# Designing a minibinder against bacterial peptide deformylase

The target was bacterial peptide deformylase: MTIRPLVILPDARLRQVSTPVGAIDDEIRTLAADMLETMYDAPGVGLAAIQVGVTKRVVTIDTSKDENARQPQIFIDPEIVWASEEKRVYDEGCLSIPEYYGEVERPDRVRVRFRDLSGETREIEADGLLATCIQHEIDHLDGVLFIDHLSKLKRDRVIKKFVKAAKRGEDV

The starting minibinder: GNYRNMTRADLDAFFASLLPDILQLIKNGDSDKEIYRFGMFMLNDFVDDFGIEKERVLEEFEEFMEAALALQ

The two are predicted to dock like this:
Amino acid sequence: MTIRPLVILPDARLRQVSTPVGAIDDEIRTLAADMLETMYDAPGVGLAAIQVGVTKRVVTIDTSKDENARQPQIFIDPEIVWASEEKRVYDEGCLSIPEYYGEVERPDRVRVRFRDLSGETREIEADGLLATCIQHEIDHLDGVLFIDHLSKLKRDRVIKKFVKAAKRGEDV
Amino acid sequence: GNYRNMTRADLDAFFASLLPDILQLIKNGDSDKEIYRFGMFMLNDFVDDFGIEKERVLEEFEEFMEAALALQ
Repeated sequence: MTIRPLVILPDARLRQVSTPVGAIDDEIRTLAADMLETMYDAPGVGLAAIQVGVTKRVVTIDTSKDENARQPQIFIDPEIVWASEEKRVYDEGCLSIPEYYGEVERPDRVRVRFRDLSGETREIEADGLLATCIQHEIDHLDGVLFIDHLSKLKRDRVIKKFVKAAKRGEDV
Repeated sequence: GNYRNMTRADLDAFFASLLPDILQLIKNGDSDKEIYRFGMFMLNDFVDDFGIEKERVLEEFEEFMEAALALQ
């Protein structure tokens, strides 16, 4: 298990659409383990493979608030197959957009179809933080960032700051 | 990098540029919490440009935000 470097805005890779995993092999198992290690080290509650530079549809989530009772979940090729009409607002952040948070409105509940690491197809209904996390991470697989759900003003200002910060790093 | 001394004019220009954005968020119906969060994000960007600690301007920023939010 290895900590992998995070991809940070405005890196163009964040806008790539990730491809299905297909066959689950040792490379995918290693990726999932590295993603969990990276997620916990950051720390974060969710991570998509594109955030560590891999364009595969792999997501890791752990919504447990207790460091001594970790409950990691792995979602391979996840698909939202139903979303509630009722919506809820959550305060979202992103490991790829450090230090910025924003209120995002999303369906309150979702039903998600996915494969686990054993390759077994599963379907769950998620609510609360888990529902928000799943939707947030699936967005990443489609090149969508949570700031895309905010007003154009907020999104443009966030992007401008990170472009400016990236240029300062290049002038070292 | 290279930093230049922040002047009062720099701080005044920052608040002048921020006010229209704040007023637009108020018009959009954003909560005070969200408007304050946006303002703080912009302040962090401003202080980063000058390489200064936020504490040097935080009191004036808080007074600005209080006054701007009172315009509702």

All structures and effects on binding here were computed predictions, and none was measured.

## The middle of helix 2 and its neighbors

With Asp21Asn + Phe38Tyr + Glu63Arg, predicted binding came out far weaker than for the starting design. The binder's Asp21 had formed a salt bridge with the target's Arg157 and leaned on Leu153, while its Phe38 lay against the target's Lys154 and Arg157. Glu63, on binder helix 3, had no stable contact. This candidate could not be placed reliably, so we could not apportion the blame.

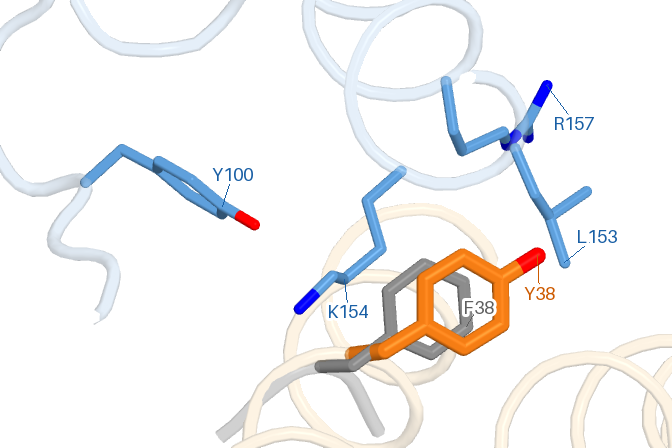
Phe38Tyr beside the target's Tyr100, Leu153, Lys154 and Arg157, with the old side chain gray, the new one orange and target residues blue. Only one of the repeated predictions is pictured each time, with dashes for its possible hydrogen bonds; the discussion ignores those that don't recur across predictions.

The Phe41Asp variant showed sharply reduced predicted binding. On binder helix 2, Phe41 had nestled among the target's Tyr100, Val158 and Lys161. No convincing complex emerged with aspartate, probably because a small charged group cannot replace a broad ring against nonpolar surface, even with a lysine nearby.

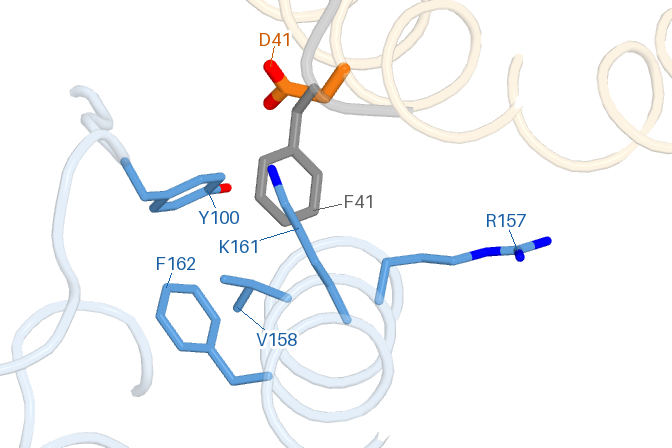
Phe41Asp among the target's Tyr100, Arg157, Val158, Lys161 and Phe162.

A note on Phe38Tyr alone: predicted binding went down. The tyrosine kept the packing against the target's Lys154 and Arg157 and even added a hydrogen bond to Arg157. Those contacts did not explain the loss, although fitting a hydroxyl there may have carried a cost.

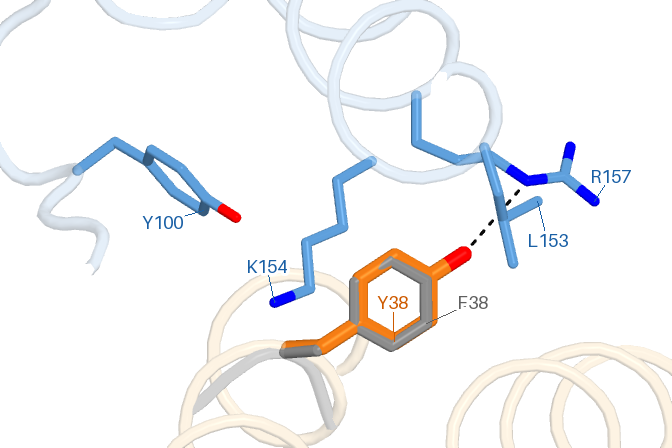
Phe38Tyr with the target's Tyr100, Leu153, Lys154 and Arg157.

## Helix 2 along the target's strands

Here's what Glu34Val did to this binder: it lowered predicted affinity drastically. The binder's Glu34 had sat near the target's acidic Asp91 and Glu103, so removing its charge might have looked attractive. But it had also packed against Glu103 and paired with the target's Lys154. Valine gave no reliable binding arrangement, perhaps because it lacks that reach and charge and suits helices less well.

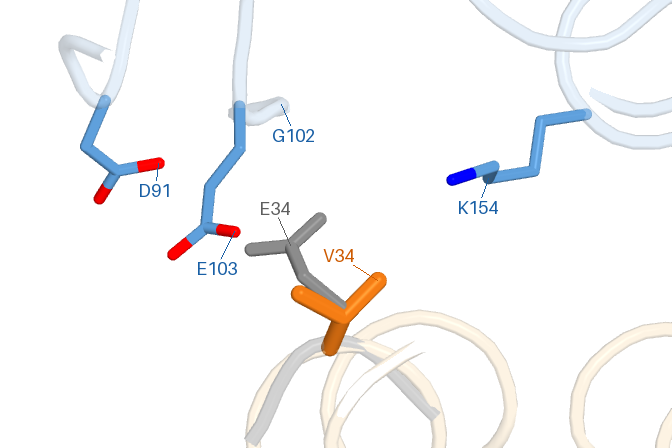
Glu34Val near the target's Asp91, Gly102, Glu103 and Lys154.

With Arg37Glu + Phe38Tyr + Phe41Asp, modelled binding came out far weaker than for the working design, still our starting sequence, and the binder's position was uncertain. Its Arg37 had paired with the target's Asp91 and rested on Tyr101, so glutamate would presumably face repulsion. The other two mutations had each hurt alone, however, leaving the cost of this charge reversal unknown.

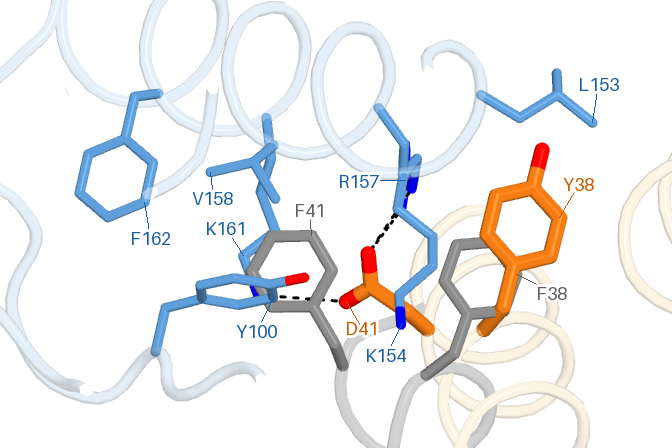
Phe41Asp and Phe38Tyr with target residues including Tyr100, Lys154, Arg157, Val158 and Lys161.

## Helix 1 and the surface around Leu153 and Arg157

The Asp21Tyr variant showed greatly improved predicted binding and became the working design. On binder helix 1, position 21 gave up its salt bridge to the target's Arg157, and the new ring packed against both that arginine and Leu153. Arginine offers a flat end group and a hydrocarbon stem, both good partners for an aromatic ring.

Helix 2 gained contacts too: the binder's Phe38 reached the target's Tyr100, Phe41 touched Arg157, and Asp45 formed a salt bridge with that arginine. The benefit therefore seemed to spread across the interface.

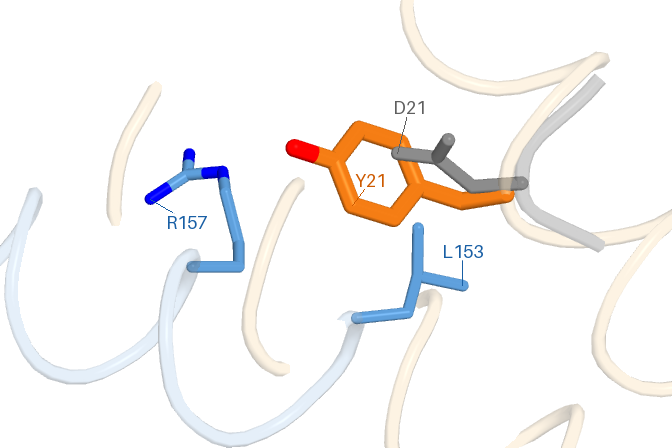
Asp21Tyr against the target's Leu153 and Arg157.

A note on Leu25Phe + Glu34Lys + Phe38His: computed binding fell steeply, with no trustworthy placement. The binder's Leu25 had packed on the target's Leu153 and Lys154, Glu34 on Glu103, and Phe38 on Tyr100, Lys154 and Arg157. Added bulk at 25, a positive charge at 34 and a more polar ring at 38 were all plausible causes.

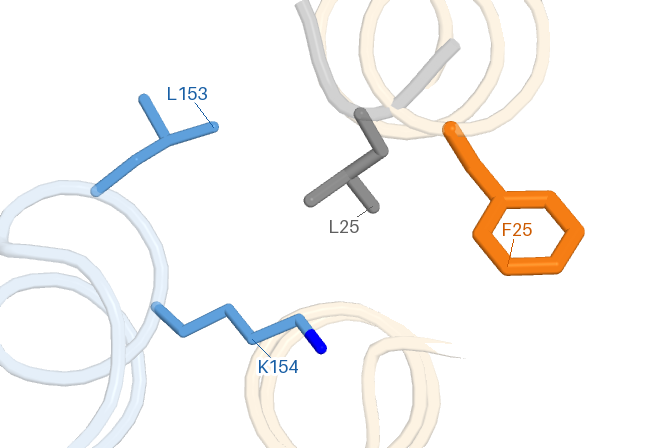
Leu25Phe near the target's Leu153 and Lys154, with the variant overlaid on the earlier design's pose.

Here's what Ser17Glu did: it raised predicted affinity, and we carried it forward alongside Tyr21. The serine, a turn earlier on binder helix 1, had made no lasting contact. Glutamate, longer and negatively charged, formed salt bridges with the target's Arg157 and Lys160, apparently extending the interface over this basic surface.

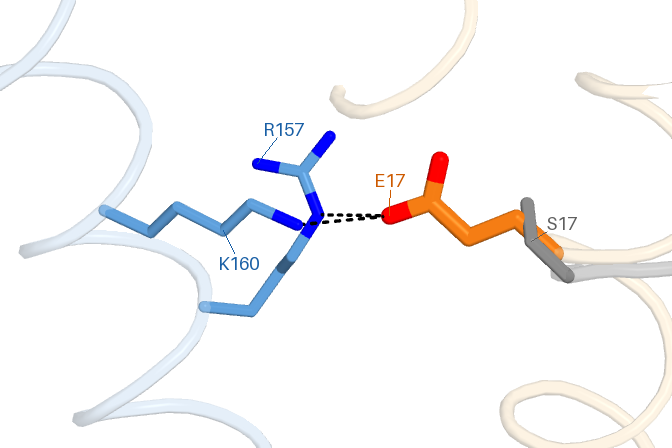
Ser17Glu with the target's Arg157 and Lys160.

## Helix 2 from Arg37 to Asp45

With Arg37Asn + Phe41Gly + Asp45Leu, predicted binding came out far weaker than for the working design. The binder's Arg37 had paired with the target's Asp91, and its Asp45 with Arg157 and Lys164. Between them, Phe41 had covered the target's Tyr100, Arg157, Val158 and Lys161. Removing both charges and the ring left no credible complex, and glycine may also have loosened the helix, but these effects were inseparable.

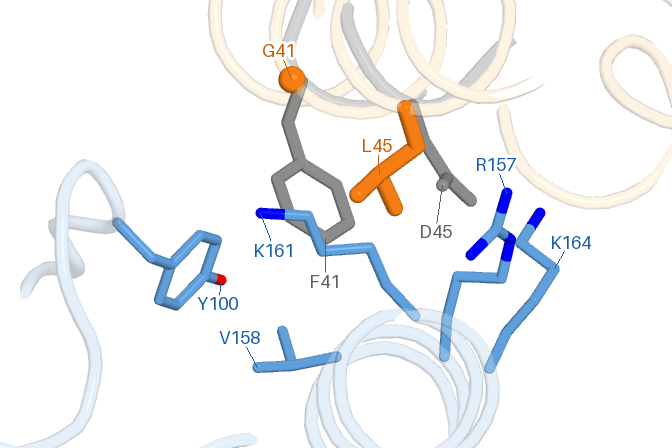
Phe41Gly and Asp45Leu, overlaid on the earlier design's pose, near the target's Tyr100, Arg157, Val158, Lys161 and Lys164.

## Positions away from the target

The Arg56Glu variant showed essentially unchanged predicted binding, so we kept the working design. Neither side chain at this position on binder helix 3 touched the target consistently, which probably explained why reversing the charge mattered so little.

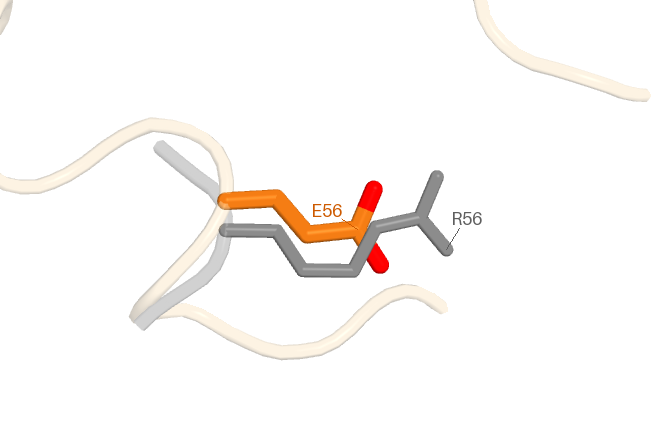
Arg56Glu, with no target residue near enough to draw.

A note on Tyr3Gly + Ile26Gln + Asn28Asp: predicted binding went up, and all three joined the working design. Position 3 lay in a binder loop, and 26 and 28 in helix 1. None had a stable target contact before or after, so contacts did not explain the gain. An effect on the binder's shape or overall charge was possible, but no single mutation could take the credit.

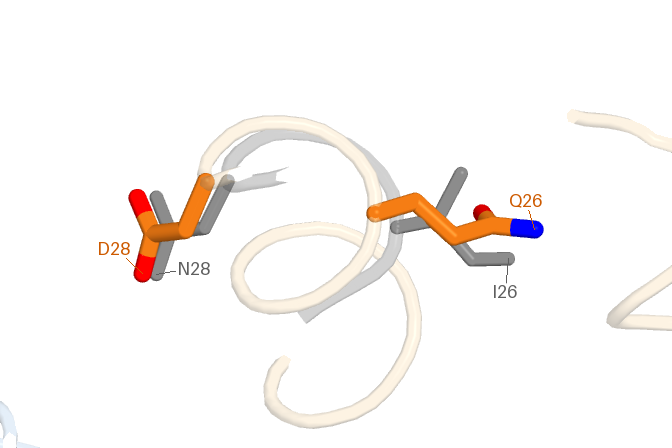
Asn28Asp and Ile26Gln, with no target residue within drawing range.

## Both helices along the target's basic face

Here's what Glu17Phe did: it lowered predicted affinity sharply. The binder's Glu17 had formed salt bridges with the target's Arg157 and Lys160, whereas phenylalanine only packed against Arg157. Exchanging an acid for a ring had helped at position 21, but at 17 glutamate beat both serine and phenylalanine, suggesting that charge was what counted there.

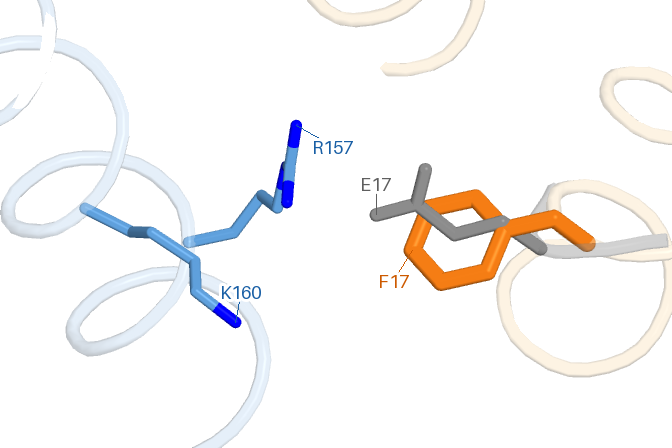
Glu17Phe beside the target's Arg157 and Lys160.

With Leu25Val + Glu34Lys + Asp49Asn, expected binding came out far weaker than for the working design, and no dependable complex formed. The binder's Leu25 had rested on the target's Lys154, Glu34 on Glu103, and Asp49 had paired with Lys164 and Arg168. Lysine at 34 might have complemented Glu103, yet both candidates carrying it fared badly. Each had other mutations, here a shortened side chain and a lost acid, so its own effect stayed unresolved.

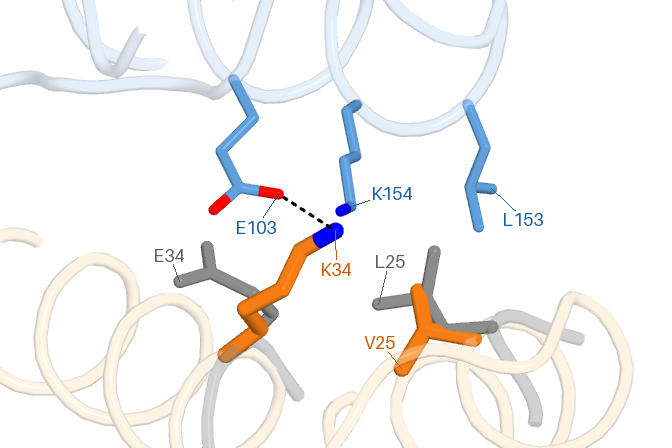
Glu34Lys and Leu25Val near the target's Glu103, Leu153 and Lys154.

## Helix 2 facing Asp91 and Arg157

The Arg37Met + Met42Arg + Asp48Glu variant showed greatly reduced predicted binding and could not be positioned with confidence. Methionine at binder position 37 could not keep the salt bridge to the target's Asp91. The binder's Met42 had packed on the target's Arg157, so arginine there risked repulsion, while Asp48 had only grazed Arg168. The first two mutations seemed the likelier causes, though neither was tested alone.

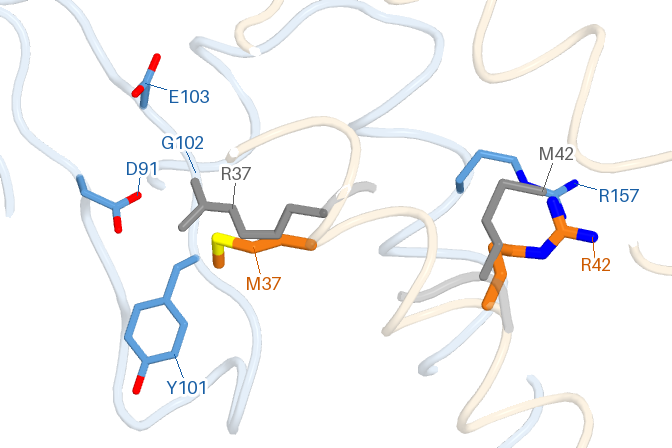
Arg37Met and Met42Arg with the target's Asp91, Tyr101, Gly102, Glu103 and Arg157.

A note on Arg37Tyr: predicted binding went down. The binder's arginine had both paired with the target's Asp91 and packed on Tyr101, and tyrosine held no stable contact in its place. This suggested that the site favored a long, positively charged side chain, consistent with the poor showing of the combinations that put glutamate, asparagine or methionine there.

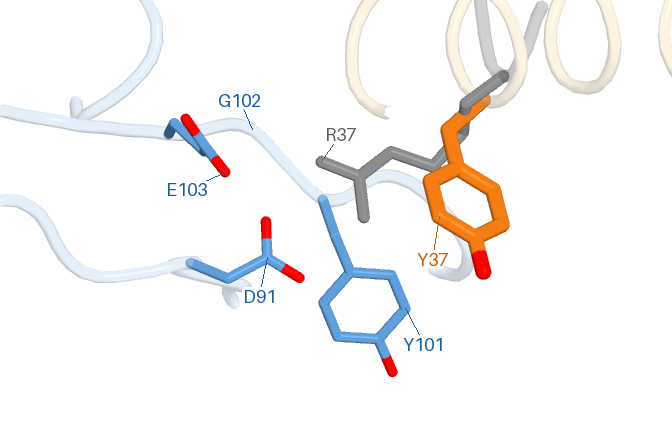
Arg37Tyr near the target's Asp91, Tyr101, Gly102 and Glu103.

## The whole interface

The best design carried Tyr3Gly + Ser17Glu + Asp21Tyr + Ile26Gln + Asn28Asp. Its interface was modelled with confidence, and it was predicted to bind far better than the starting design.

Its sequence: GNGRNMTRADLDAFFAELLPYILQLQKDGDSDKEIYRFGMFMLNDFVDDFGIEKERVLEEFEEFMEAALALQ

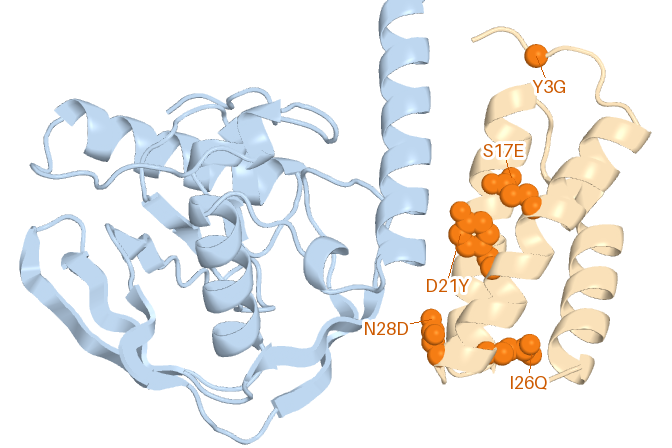
The final complex, with the target pale blue, the binder pale orange and side chains that differ from the start as orange spheres.

So what did this target want? The predictions favored an aromatic center, with the binder's Tyr21, Phe38 and Phe41 covering the target's Tyr100 and its helical surface from Leu153 to Lys161. The binder's Gln24, Leu25 and Met42 added packing, although none was tested alone.

Around that center, the predictions favored complementary charges. The binder's Glu17 met the target's Arg157 and Lys160, and its Arg37 met Asp91, both backed by single mutations. The modelled structure also paired the binder's Asp30 with Lys154, Asp45 with Arg157 and Lys164, and Asp49 with Lys164 and Arg168. Glutamate remained the preferred choice at binder position 34, despite the target's nearby Glu103.

The predictions argued against aspartate at binder position 41, valine at 34, tyrosine at 38, and aromatic rings in place of the charges at 17 and 37. They favored placing a ring where the target offered surface to cover, and a charge where it could reach an opposite one.